# Antibody substitutions against a bacterial NUDIX domain-containing protein

The target is a bacterial NUDIX domain-containing protein: MVPLARAPLIPTAVAEGFVFHHSKPDHLMMTLSLVKDAYIPHYASHYIGAGGVVIDEQERLLVVSERYRRDNSWPHWKLPGGALHQGESLVEAAIREVREETGVATRFCHLAAFRHWHGYRYGKSDIYMVCRLAPLSTDIRKEDREIDRCEWMPLRTYLETEQVHEFNKSIVRAALADDHLVPGSLPTMSLPGKHEFFCHPAFEQARSAESN

The starting antibody Fv, with its heavy chain (HC) and light chain (LC) each numbered sequentially: VH: EVQLQESGPSLVKPSQTLSLTCSVTGDSKTDYSWSWIRKFPGNKLEYMGYILFKGYISYHPSLKSRISITRDTSKNQYYLQLNSVTTEDTATYYCASGIGKVWGAGTTVTVSS VL: DIVLTQSPATLSVTPGDSVSLSCRASQSVRNYLHWYQQKSHESPRLLIKYASQSASGIPSRFSGSGSGTDFTLSINSVETEDFGMYFCQQVVNSHDTFGGGTKLEIK

Structure prediction before any mutation:
Amino acid sequence: MVPLARAPLIPTAVAEGFVFHHSKPDHLMMTLSLVKDAYIPHYASHYIGAGGVVIDEQERLLVVSERYRRDNSWPHWKLPGGALHQGESLVEAAIREVREETGVATRFCHLAAFRHWHGYRYGKSDIYMVCRLAPLSTDIRKEDREIDRCEWMPLRTYLETEQVHEFNKSIVRAALADDHLVPGSLPTMSLPGKHEFFCHPAFEQARSAESN
Amino acid sequence: EVQLQESGPSLVKPSQTLSLTCSVTGDSKTDYSWSWIRKFPGNKLEYMGYILFKGYISYHPSLKSRISITRDTSKNQYYLQLNSVTTEDTATYYCASGIGKVWGAGTTVTVSS
Amino acid sequence: DIVLTQSPATLSVTPGDSVSLSCRASQSVRNYLHWYQQKSHESPRLLIKYASQSASGIPSRFSGSGSGTDFTLSINSVETEDFGMYFCQQVVNSHDTFGGGTKLEIK
Repeated sequence: MVPLARAPLIPTAVAEGFVFHHSKPDHLMMTLSLVKDAYIPHYASHYIGAGGVVIDEQERLLVVSERYRRDNSWPHWKLPGGALHQGESLVEAAIREVREETGVATRFCHLAAFRHWHGYRYGKSDIYMVCRLAPLSTDIRKEDREIDRCEWMPLRTYLETEQVHEFNKSIVRAALADDHLVPGSLPTMSLPGKHEFFCHPAFEQARSAESN
Repeated sequence: EVQLQESGPSLVKPSQTLSLTCSVTGDSKTDYSWSWIRKFPGNKLEYMGYILFKGYISYHPSLKSRISITRDTSKNQYYLQLNSVTTEDTATYYCASGIGKVWGAGTTVTVSS
Repeated sequence: DIVLTQSPATLSVTPGDSVSLSCRASQSVRNYLHWYQQKSHESPRLLIKYASQSASGIPSRFSGSGSGTDFTLSINSVETEDFGMYFCQQVVNSHDTFGGGTKLEIK
């Protein structure tokens, strides 16, 4: 690796056959294969995001409109959500993003779907995780810098209004299905704080009955 | 273009179950909810409930104890059951697509002994 | 339940008149209010959605306005085909309710 303070060495490393691999604020990683045709693993290829499908007891969906849209007039309603932070669990990220954008506290219910997209920024792909959440309260305190509007919209209205992009409607339709993945455990793997496992409810029910 | 047609009995006895069918024809791929509404004598409209494309169902609270809405997607049909009917359930019953974009012709049901 | 009160119950007009029909909600429904027309022996027809948006294929003489609790359907230059019943519907919370209706009839 080349520390930021040693940046003048980069041209010399290139002349010696090193290639760029990845960078961080304080260094550049450069690599040289010492064995012909050796494989050096690529750096991370994906971003992970989470969207929260929050439905209250009145069958209203929590929705937001971003303040800075490419098209200020259409379409503008979507689910709250955003990117996972490094080391953050999916459950933590989904709950945090909803609270940050809307002020609504929630609990995680299940993983409903995900969308794999290969046209994301920096030549990367994106996985958008669709999380079903239950509200712990209905009071809204939107985040004013990035969020223009936030409201509880009836599900029927969300799915039919022209103010919602068809992709966002499809995500909610997927989250309304009965089939989903729930948090589970892998008892044969003792990795505290290192993983999350999501599985079909039938698998988790059978495992719980057998294990205890 | 979506077309809706209600069918079922025109006469039901008190305490029985009213069963109606909504048959859907035409292009329904853009419609995501299917509703039941009834119109009483005297022109009062009452919203009864809906079913979403994935089977999510919502009922008006006043009917929740005796209403059932179901579907058969292979037949493109939606069903209404209303249990324990009384003469006050005499009405014209409509099915509708979306938030009232398209309505069926309606079917009149009389509850009488 | 949210009560929608429509007034007047009956409105008698001559073709060519311009009229306004009122719908008042017992609590705010924001803009989640629809207007329907129903002629004798016909199914309801959606005229205005979300308080002010014209439905597909609806003549421009029909317009809607209002938000919150007070809503108006306006008909500029009533035509003979416009006589019939008019209903409002709120859709703010998935437990829809309808107004009692206004009958538009020839004077």

All structures here are predicted, and every binding outcome is computed from them rather than measured.

## Round 1

HC Leu52Pro/LC Ser94Tyr changes a CDR-H2 leucine resting on target Leu159 and a CDR-L3 serine grazing target Gln58 and Glu59. The pair is predicted to be severely damaging. No reliable pose emerges. Proline may distort CDR-H2, but the two effects cannot be separated.

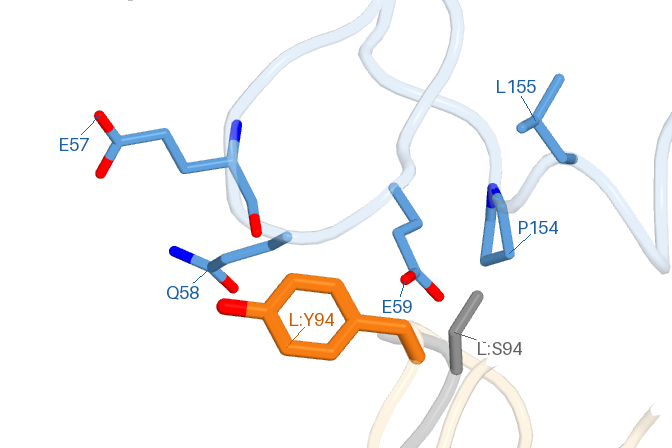
LC Ser94Tyr overlaid on the baseline pose near target Gln58 and Glu59, with the old side chain gray, the new one orange and target residues blue. The close-ups each come from a single predicted structure, whose polar contacts are dashed; the text goes by what most predictions agree on, which may be fewer bonds.

## Round 2

HC Phe53Gln/HC Tyr56Ser/LC Tyr32Asp/LC Val92Tyr alters both chains. HC Phe53 lies against target Arg173, and HC Tyr56 against target Glu59, Leu155 and Leu176. LC Tyr32 hydrogen-bonds to target Glu151 and covers Pro154 and Thr157, while LC Val92 brushes target Arg60 and Pro154.

The variant is predicted to bind more weakly. Its placement is uncertain, though removing three aromatic contacts plausibly costs packing.

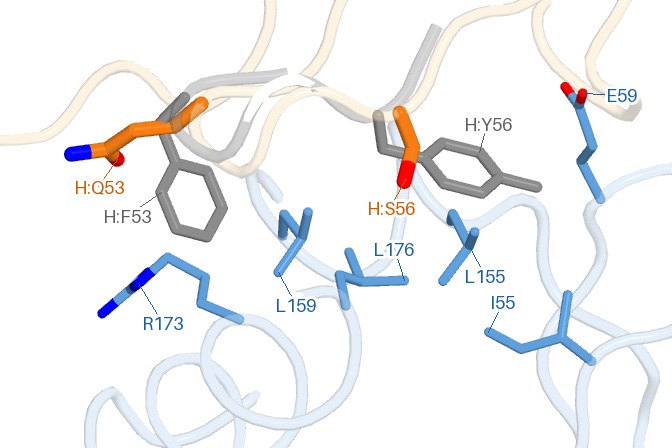
HC Tyr56Ser/HC Phe53Gln overlaid on the baseline pose near target Glu59, Leu155, Arg173 and Leu176.

## Round 3

LC Ser94Leu puts a hydrophobic side chain where serine skims target Gln58 and Glu59. It is expected to reduce affinity sharply. The model finds no convincing pose, and serine's slight contacts do not explain so large a loss.

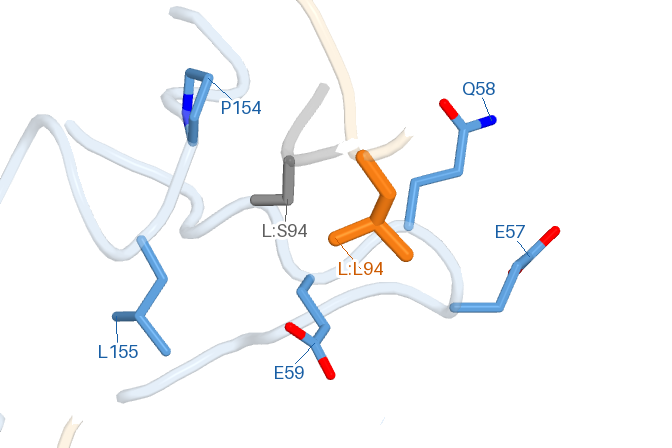
LC Ser94Leu near target Gln58 and Glu59.

## Round 4

HC Tyr32Arg/HC Tyr56Lys makes two tyrosines basic. The first, in CDR-H1, meets target Leu159 and Arg173 and hydrogen-bonds to Glu166. The second spans target Glu59, Leu155 and Leu176.

The pair is predicted to be tolerated, leaving the baseline unchanged. The arginine only grazes target Glu160, and the lysine Glu59 and Leu176. HC Ser58 loses its hydrogen bond to target Glu59, while LC Asn93 gains a backbone hydrogen bond with target Arg156, perhaps compensating.

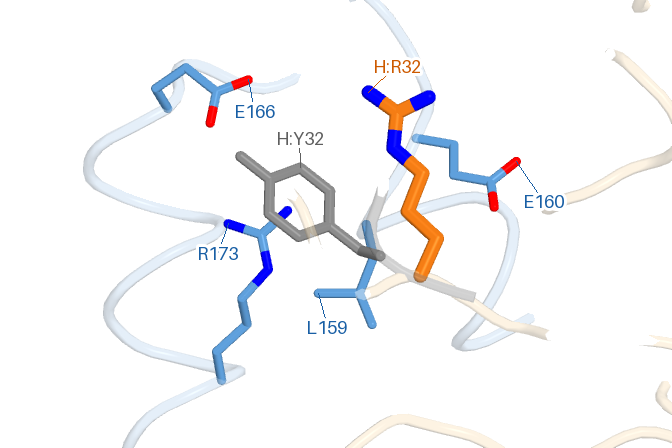
HC Tyr32Arg near target Leu159, Glu160, Glu166 and Arg173.

## Round 5

LC Tyr32Thr/LC Tyr50Thr shortens the CDR-L1 and CDR-L2 residues flanking target Thr157; LC Tyr32 also reaches target Glu151 and Pro154. This comes out far behind in the prediction. There is no dependable pose, but threonine is probably too short to cover what the rings did.

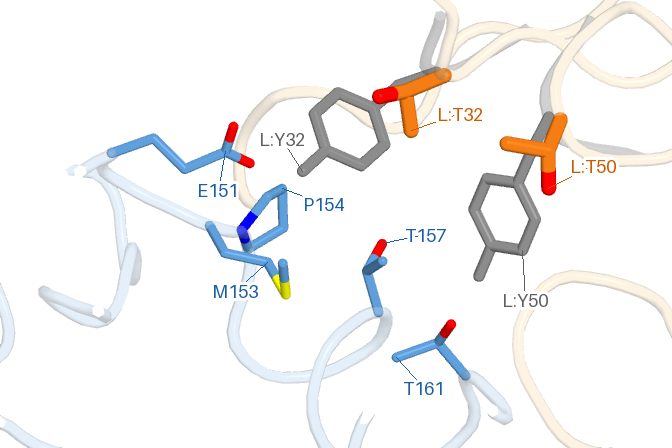
LC Tyr32Thr/LC Tyr50Thr overlaid on the baseline pose near target Glu151, Pro154 and Thr157.

## Round 6

HC Tyr32Glu/HC Ile99Phe/LC Tyr50Arg/LC Asn93Tyr involves four loops. HC Tyr32 contacts target Leu159, Glu166 and Arg173. HC Ile99, in CDR-H3, leans on target Arg156 and hydrogen-bonds through its backbone to Glu160. LC Tyr50 covers target Thr157, and LC Asn93 skims target Gln58, Arg60 and Pro154.

The set is predicted to be damaging. Without a trustworthy pose the cause is unclear, though the new glutamate might be repelled by target Glu160 and Glu166.

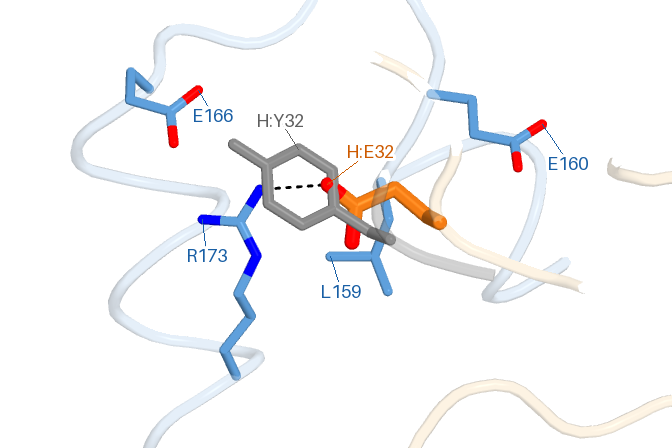
HC Tyr32Glu near target Leu159, Glu160, Glu166 and Arg173.

## Round 7

LC Val92Ile/LC Ser94Tyr enlarges two CDR-L3 residues that lightly touch target Arg60 and Pro154, and Gln58 and Glu59, respectively. No real change in affinity is expected, so the baseline stays.

Isoleucine remains peripheral, tyrosine settles against target Gln58 and Glu59, and LC Asn93 gains hydrogen bonds with target Gln58 and Arg156. Since tyrosine fits here, HC Leu52Pro becomes the likelier cause of the loss in round 1.

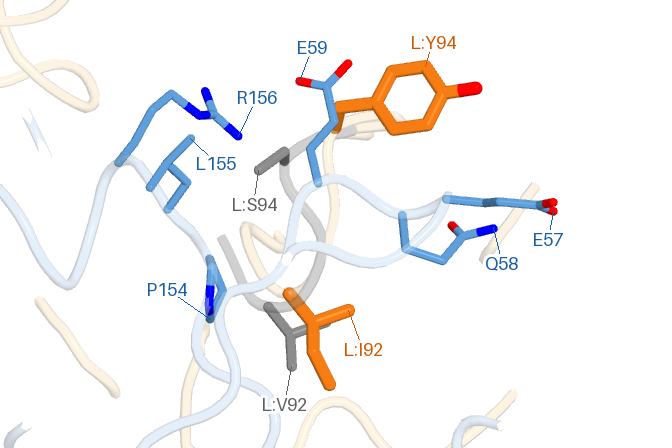
LC Ser94Tyr/LC Val92Ile near target Gln58, Glu59 and Pro154.

## Round 8

In HC Ser33Ile/HC Leu52Phe/HC Tyr56Phe/LC Ser94Thr, the HC serine touches target Arg156 and hydrogen-bonds to Glu160. The leucine meets target Leu159, the tyrosine spans target Glu59, Leu155 and Leu176, and the LC serine grazes target Gln58 and Glu59.

Much weaker binding is predicted, and no pose is credible. One possible contributor is isoleucine, which brings bulk but no hydroxyl between two charged target residues.

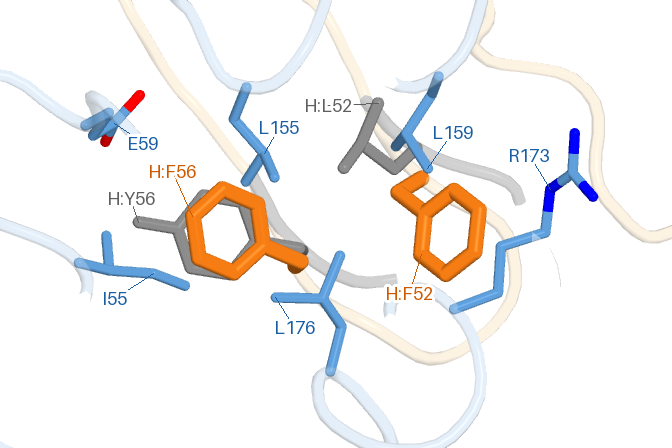
HC Tyr56Phe/HC Leu52Phe near target Leu155, Leu159 and Leu176.

## Round 9

HC Lys54Val/HC Tyr56Lys/HC Lys101Glu/LC Val91Leu replaces two lysines lacking steady target contacts, the tyrosine over target Glu59, Leu155 and Leu176, and a valine brushing target Pro154 and Arg156. The combination is expected to enhance affinity and becomes the baseline.

HC Val54 now nestles against target Arg173 and Leu176. HC Lys56 lies along target Leu155 and forms a salt bridge with Glu59. HC Glu101 makes no steady contact, and LC Leu91 only light ones. HC Asp31 gains a salt bridge to target Arg173, while HC Tyr32 trades target Glu166 and Arg173 for Glu160. Better charge pairing and hydrophobic cover may explain the gain, but no substitution is isolated.

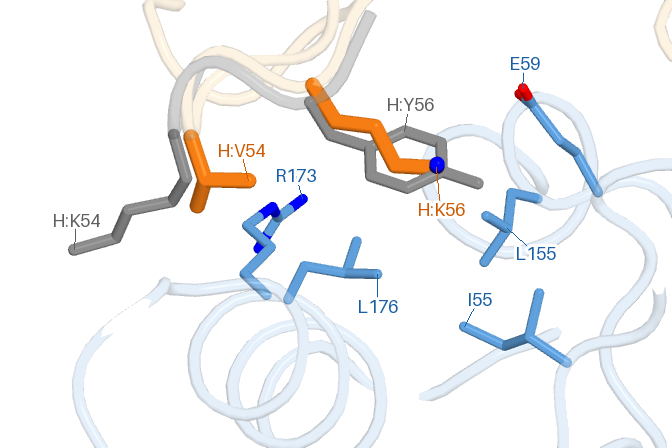
HC Tyr56Lys/HC Lys54Val near target Glu59, Leu155, Arg173 and Leu176.

## Round 10

LC Asp96Leu replaces the CDR-L3 aspartate that forms a salt bridge with target Arg156. This single substitution is predicted to be highly damaging. The complex can no longer be placed reliably, probably because leucine leaves the enclosed arginine without its countercharge.

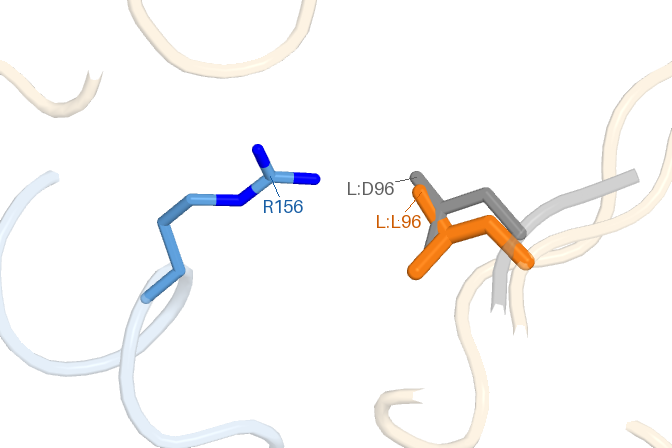
LC Asp96Leu beside target Arg156.

## Round 11

HC Asp31Trp/HC Ser33Arg/HC Tyr50Gln/HC Ser58His changes four polar contacts. The aspartate pairs with target Arg173, though near the like-charged Glu166. HC Ser33 hydrogen-bonds to target Glu160, and HC Tyr50 and HC Ser58 to target Glu59. HC Ser33 and HC Tyr50 also flank target Arg156.

The prediction puts this variant well behind, with no settled pose. Lost polar contacts and a new positive charge beside target Arg156 could both contribute.

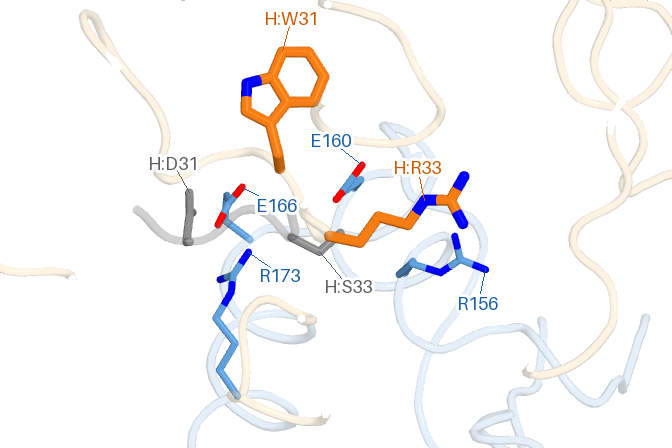
HC Asp31Trp/HC Ser33Arg overlaid on the baseline pose near target Arg156, Glu160, Glu166 and Arg173.

## Round 12

HC Asp31Arg/HC Tyr50Phe reverses the charge paired with target Arg173 and removes the hydroxyl bonded to target Glu59. The pair is expected to reduce affinity.

The arginine makes no steady contact, and HC Tyr32 stops resting on target Glu160. Phenylalanine loses the hydrogen bond but lies against target Glu59 and Arg156, so the broken salt bridge seems the likelier cost.

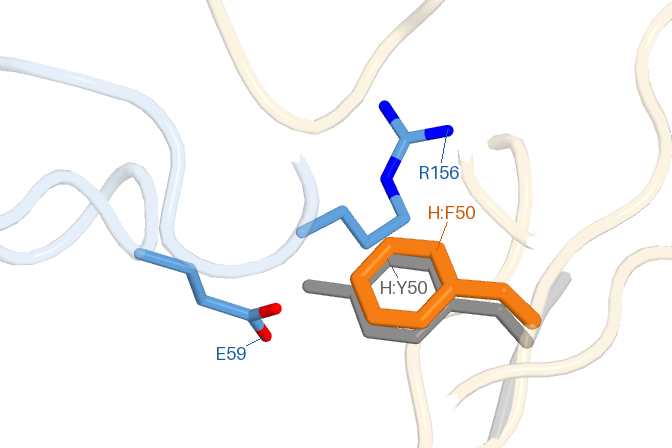
HC Tyr50Phe near target Glu59 and Arg156.

## Round 13

LC Val92Tyr enlarges the valine that just reaches target Arg60 and Pro154. The variant is predicted to bind more tightly and is carried forward as the baseline.

Tyrosine now lies against both residues, and HC Ile99 gains packing with target Arg156. A broad ring suits proline and the flat end of arginine, and probably covers surface that valine and isoleucine could not. Its companions in round 2 may have masked this benefit.

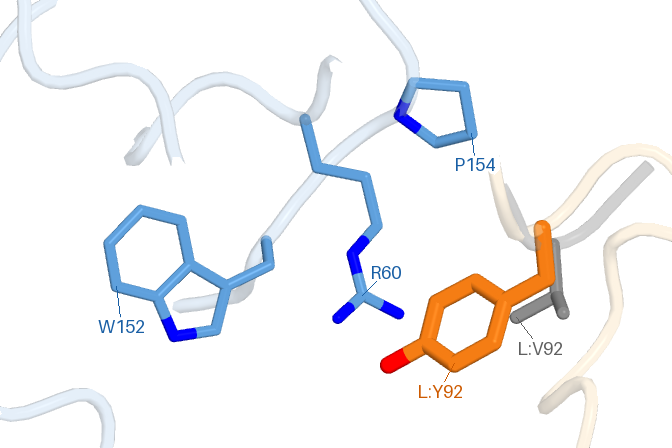
LC Val92Tyr near target Arg60, Trp152 and Pro154.

## Round 14

HC Leu52Val/LC Tyr32Ser shrinks a leucine now only grazing target Arg156, Leu159 and Leu176, and a tyrosine that hydrogen-bonds to target Glu151 and covers Met153, Pro154 and Thr157. A large drop in affinity is predicted.

Valine keeps faint contacts, but serine merely brushes target Pro154. LC Arg30 also loses packing with target Glu151, and HC Ser33 its backbone bond to target Glu160. The missing ring is the likelier cause, consistent with rounds 2 and 5.

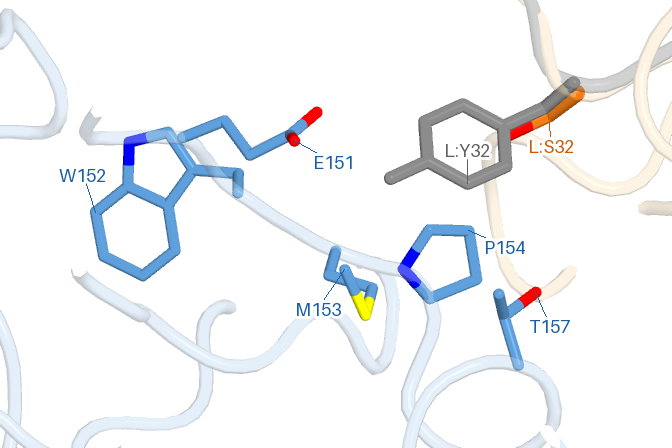
LC Tyr32Ser near target Glu151, Met153, Pro154 and Thr157.

## Round 15

HC Ser35Pro/HC Tyr50Ile changes a serine skimming target Arg156 and the tyrosine that flanks that arginine and hydrogen-bonds to target Glu59. The prediction is essentially level, and the baseline is kept.

Proline makes no steady contact, while isoleucine still presses on target Arg156. Framework HC Tyr47 loses its hydrogen bond there, LC Ser94 gains hydrogen bonds to target Gln58, and HC Phe53 replaces HC Val54 against target Arg173. The hydroxyl of HC Tyr50 thus appears dispensable.

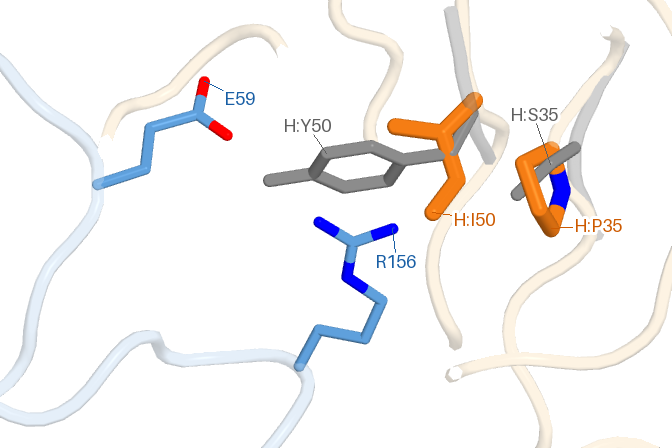
HC Tyr50Ile/HC Ser35Pro near target Glu59 and Arg156.

## Round 16

HC Ser35Asp/LC Ser94Leu replaces the serine skimming target Arg156 and one that now touches target Glu59 and shares a backbone hydrogen bond with Gln58. The pair is predicted to be advantageous and becomes the baseline.

Leucine keeps a backbone bond and lies against target Gln58 and Glu59. HC Lys56 reaches target Leu176, and LC Asn93 hydrogen-bonds to target Arg60. Aspartate only grazes target Arg156, though its charge may help. The reversal from round 3 could reflect this aspartate or the intervening substitutions; the contacts do not settle it.

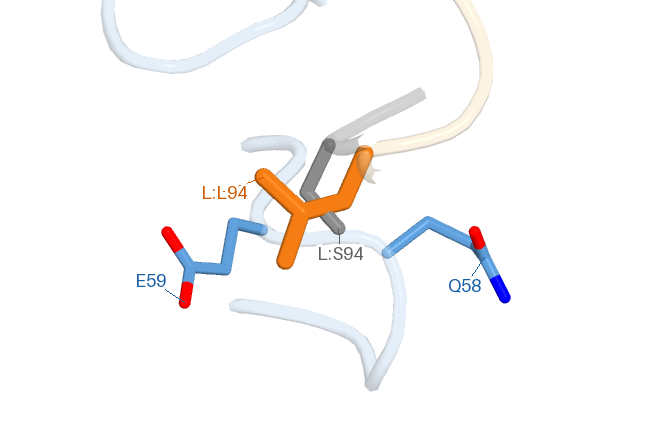
LC Ser94Leu beside target Gln58 and Glu59.

## What the target wants from a binder

The best design is that of round 16, carrying HC Ser35Asp/HC Lys54Val/HC Tyr56Lys/HC Lys101Glu/LC Val91Leu/LC Val92Tyr/LC Ser94Leu. It is predicted to bind far more tightly than the start, with a confidently modelled interface.

Its sequence is: VH: EVQLQESGPSLVKPSQTLSLTCSVTGDSKTDYSWDWIRKFPGNKLEYMGYILFVGKISYHPSLKSRISITRDTSKNQYYLQLNSVTTEDTATYYCASGIGEVWGAGTTVTVSS VL: DIVLTQSPATLSVTPGDSVSLSCRASQSVRNYLHWYQQKSHESPRLLIKYASQSASGIPSRFSGSGSGTDFTLSINSVETEDFGMYFCQQLYNLHDTFGGGTKLEIK

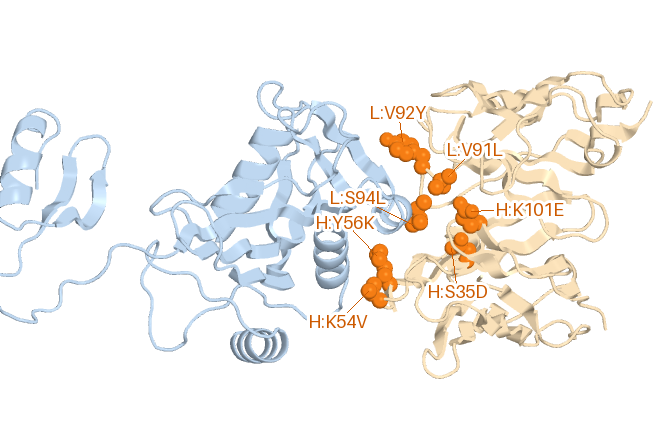
The final complex, with the target pale blue, the binder pale orange and side chains that differ from the start as orange spheres.

The predictions favor acidic partners for the target's helical arginines: LC Asp96 for Arg156 and, less conclusively, HC Asp31 for Arg173. They favor tyrosines at LC 32 and LC 92 around target Pro154, with LC Tyr50 covering target Thr157. Supported only in combination are a small polar HC Ser33 by target Glu160, a hydrophobic HC Val54 by target Leu176, and HC Lys56 pairing with target Glu59.

They disfavor a hydrophobic replacement for LC Asp96 and, on evidence from combined substitutions, shrinking LC Tyr32, reversing the charge at HC 31 or putting proline at HC 52. HC 50 appears more forgiving, while leucine at LC 94 depends on the surrounding sequence.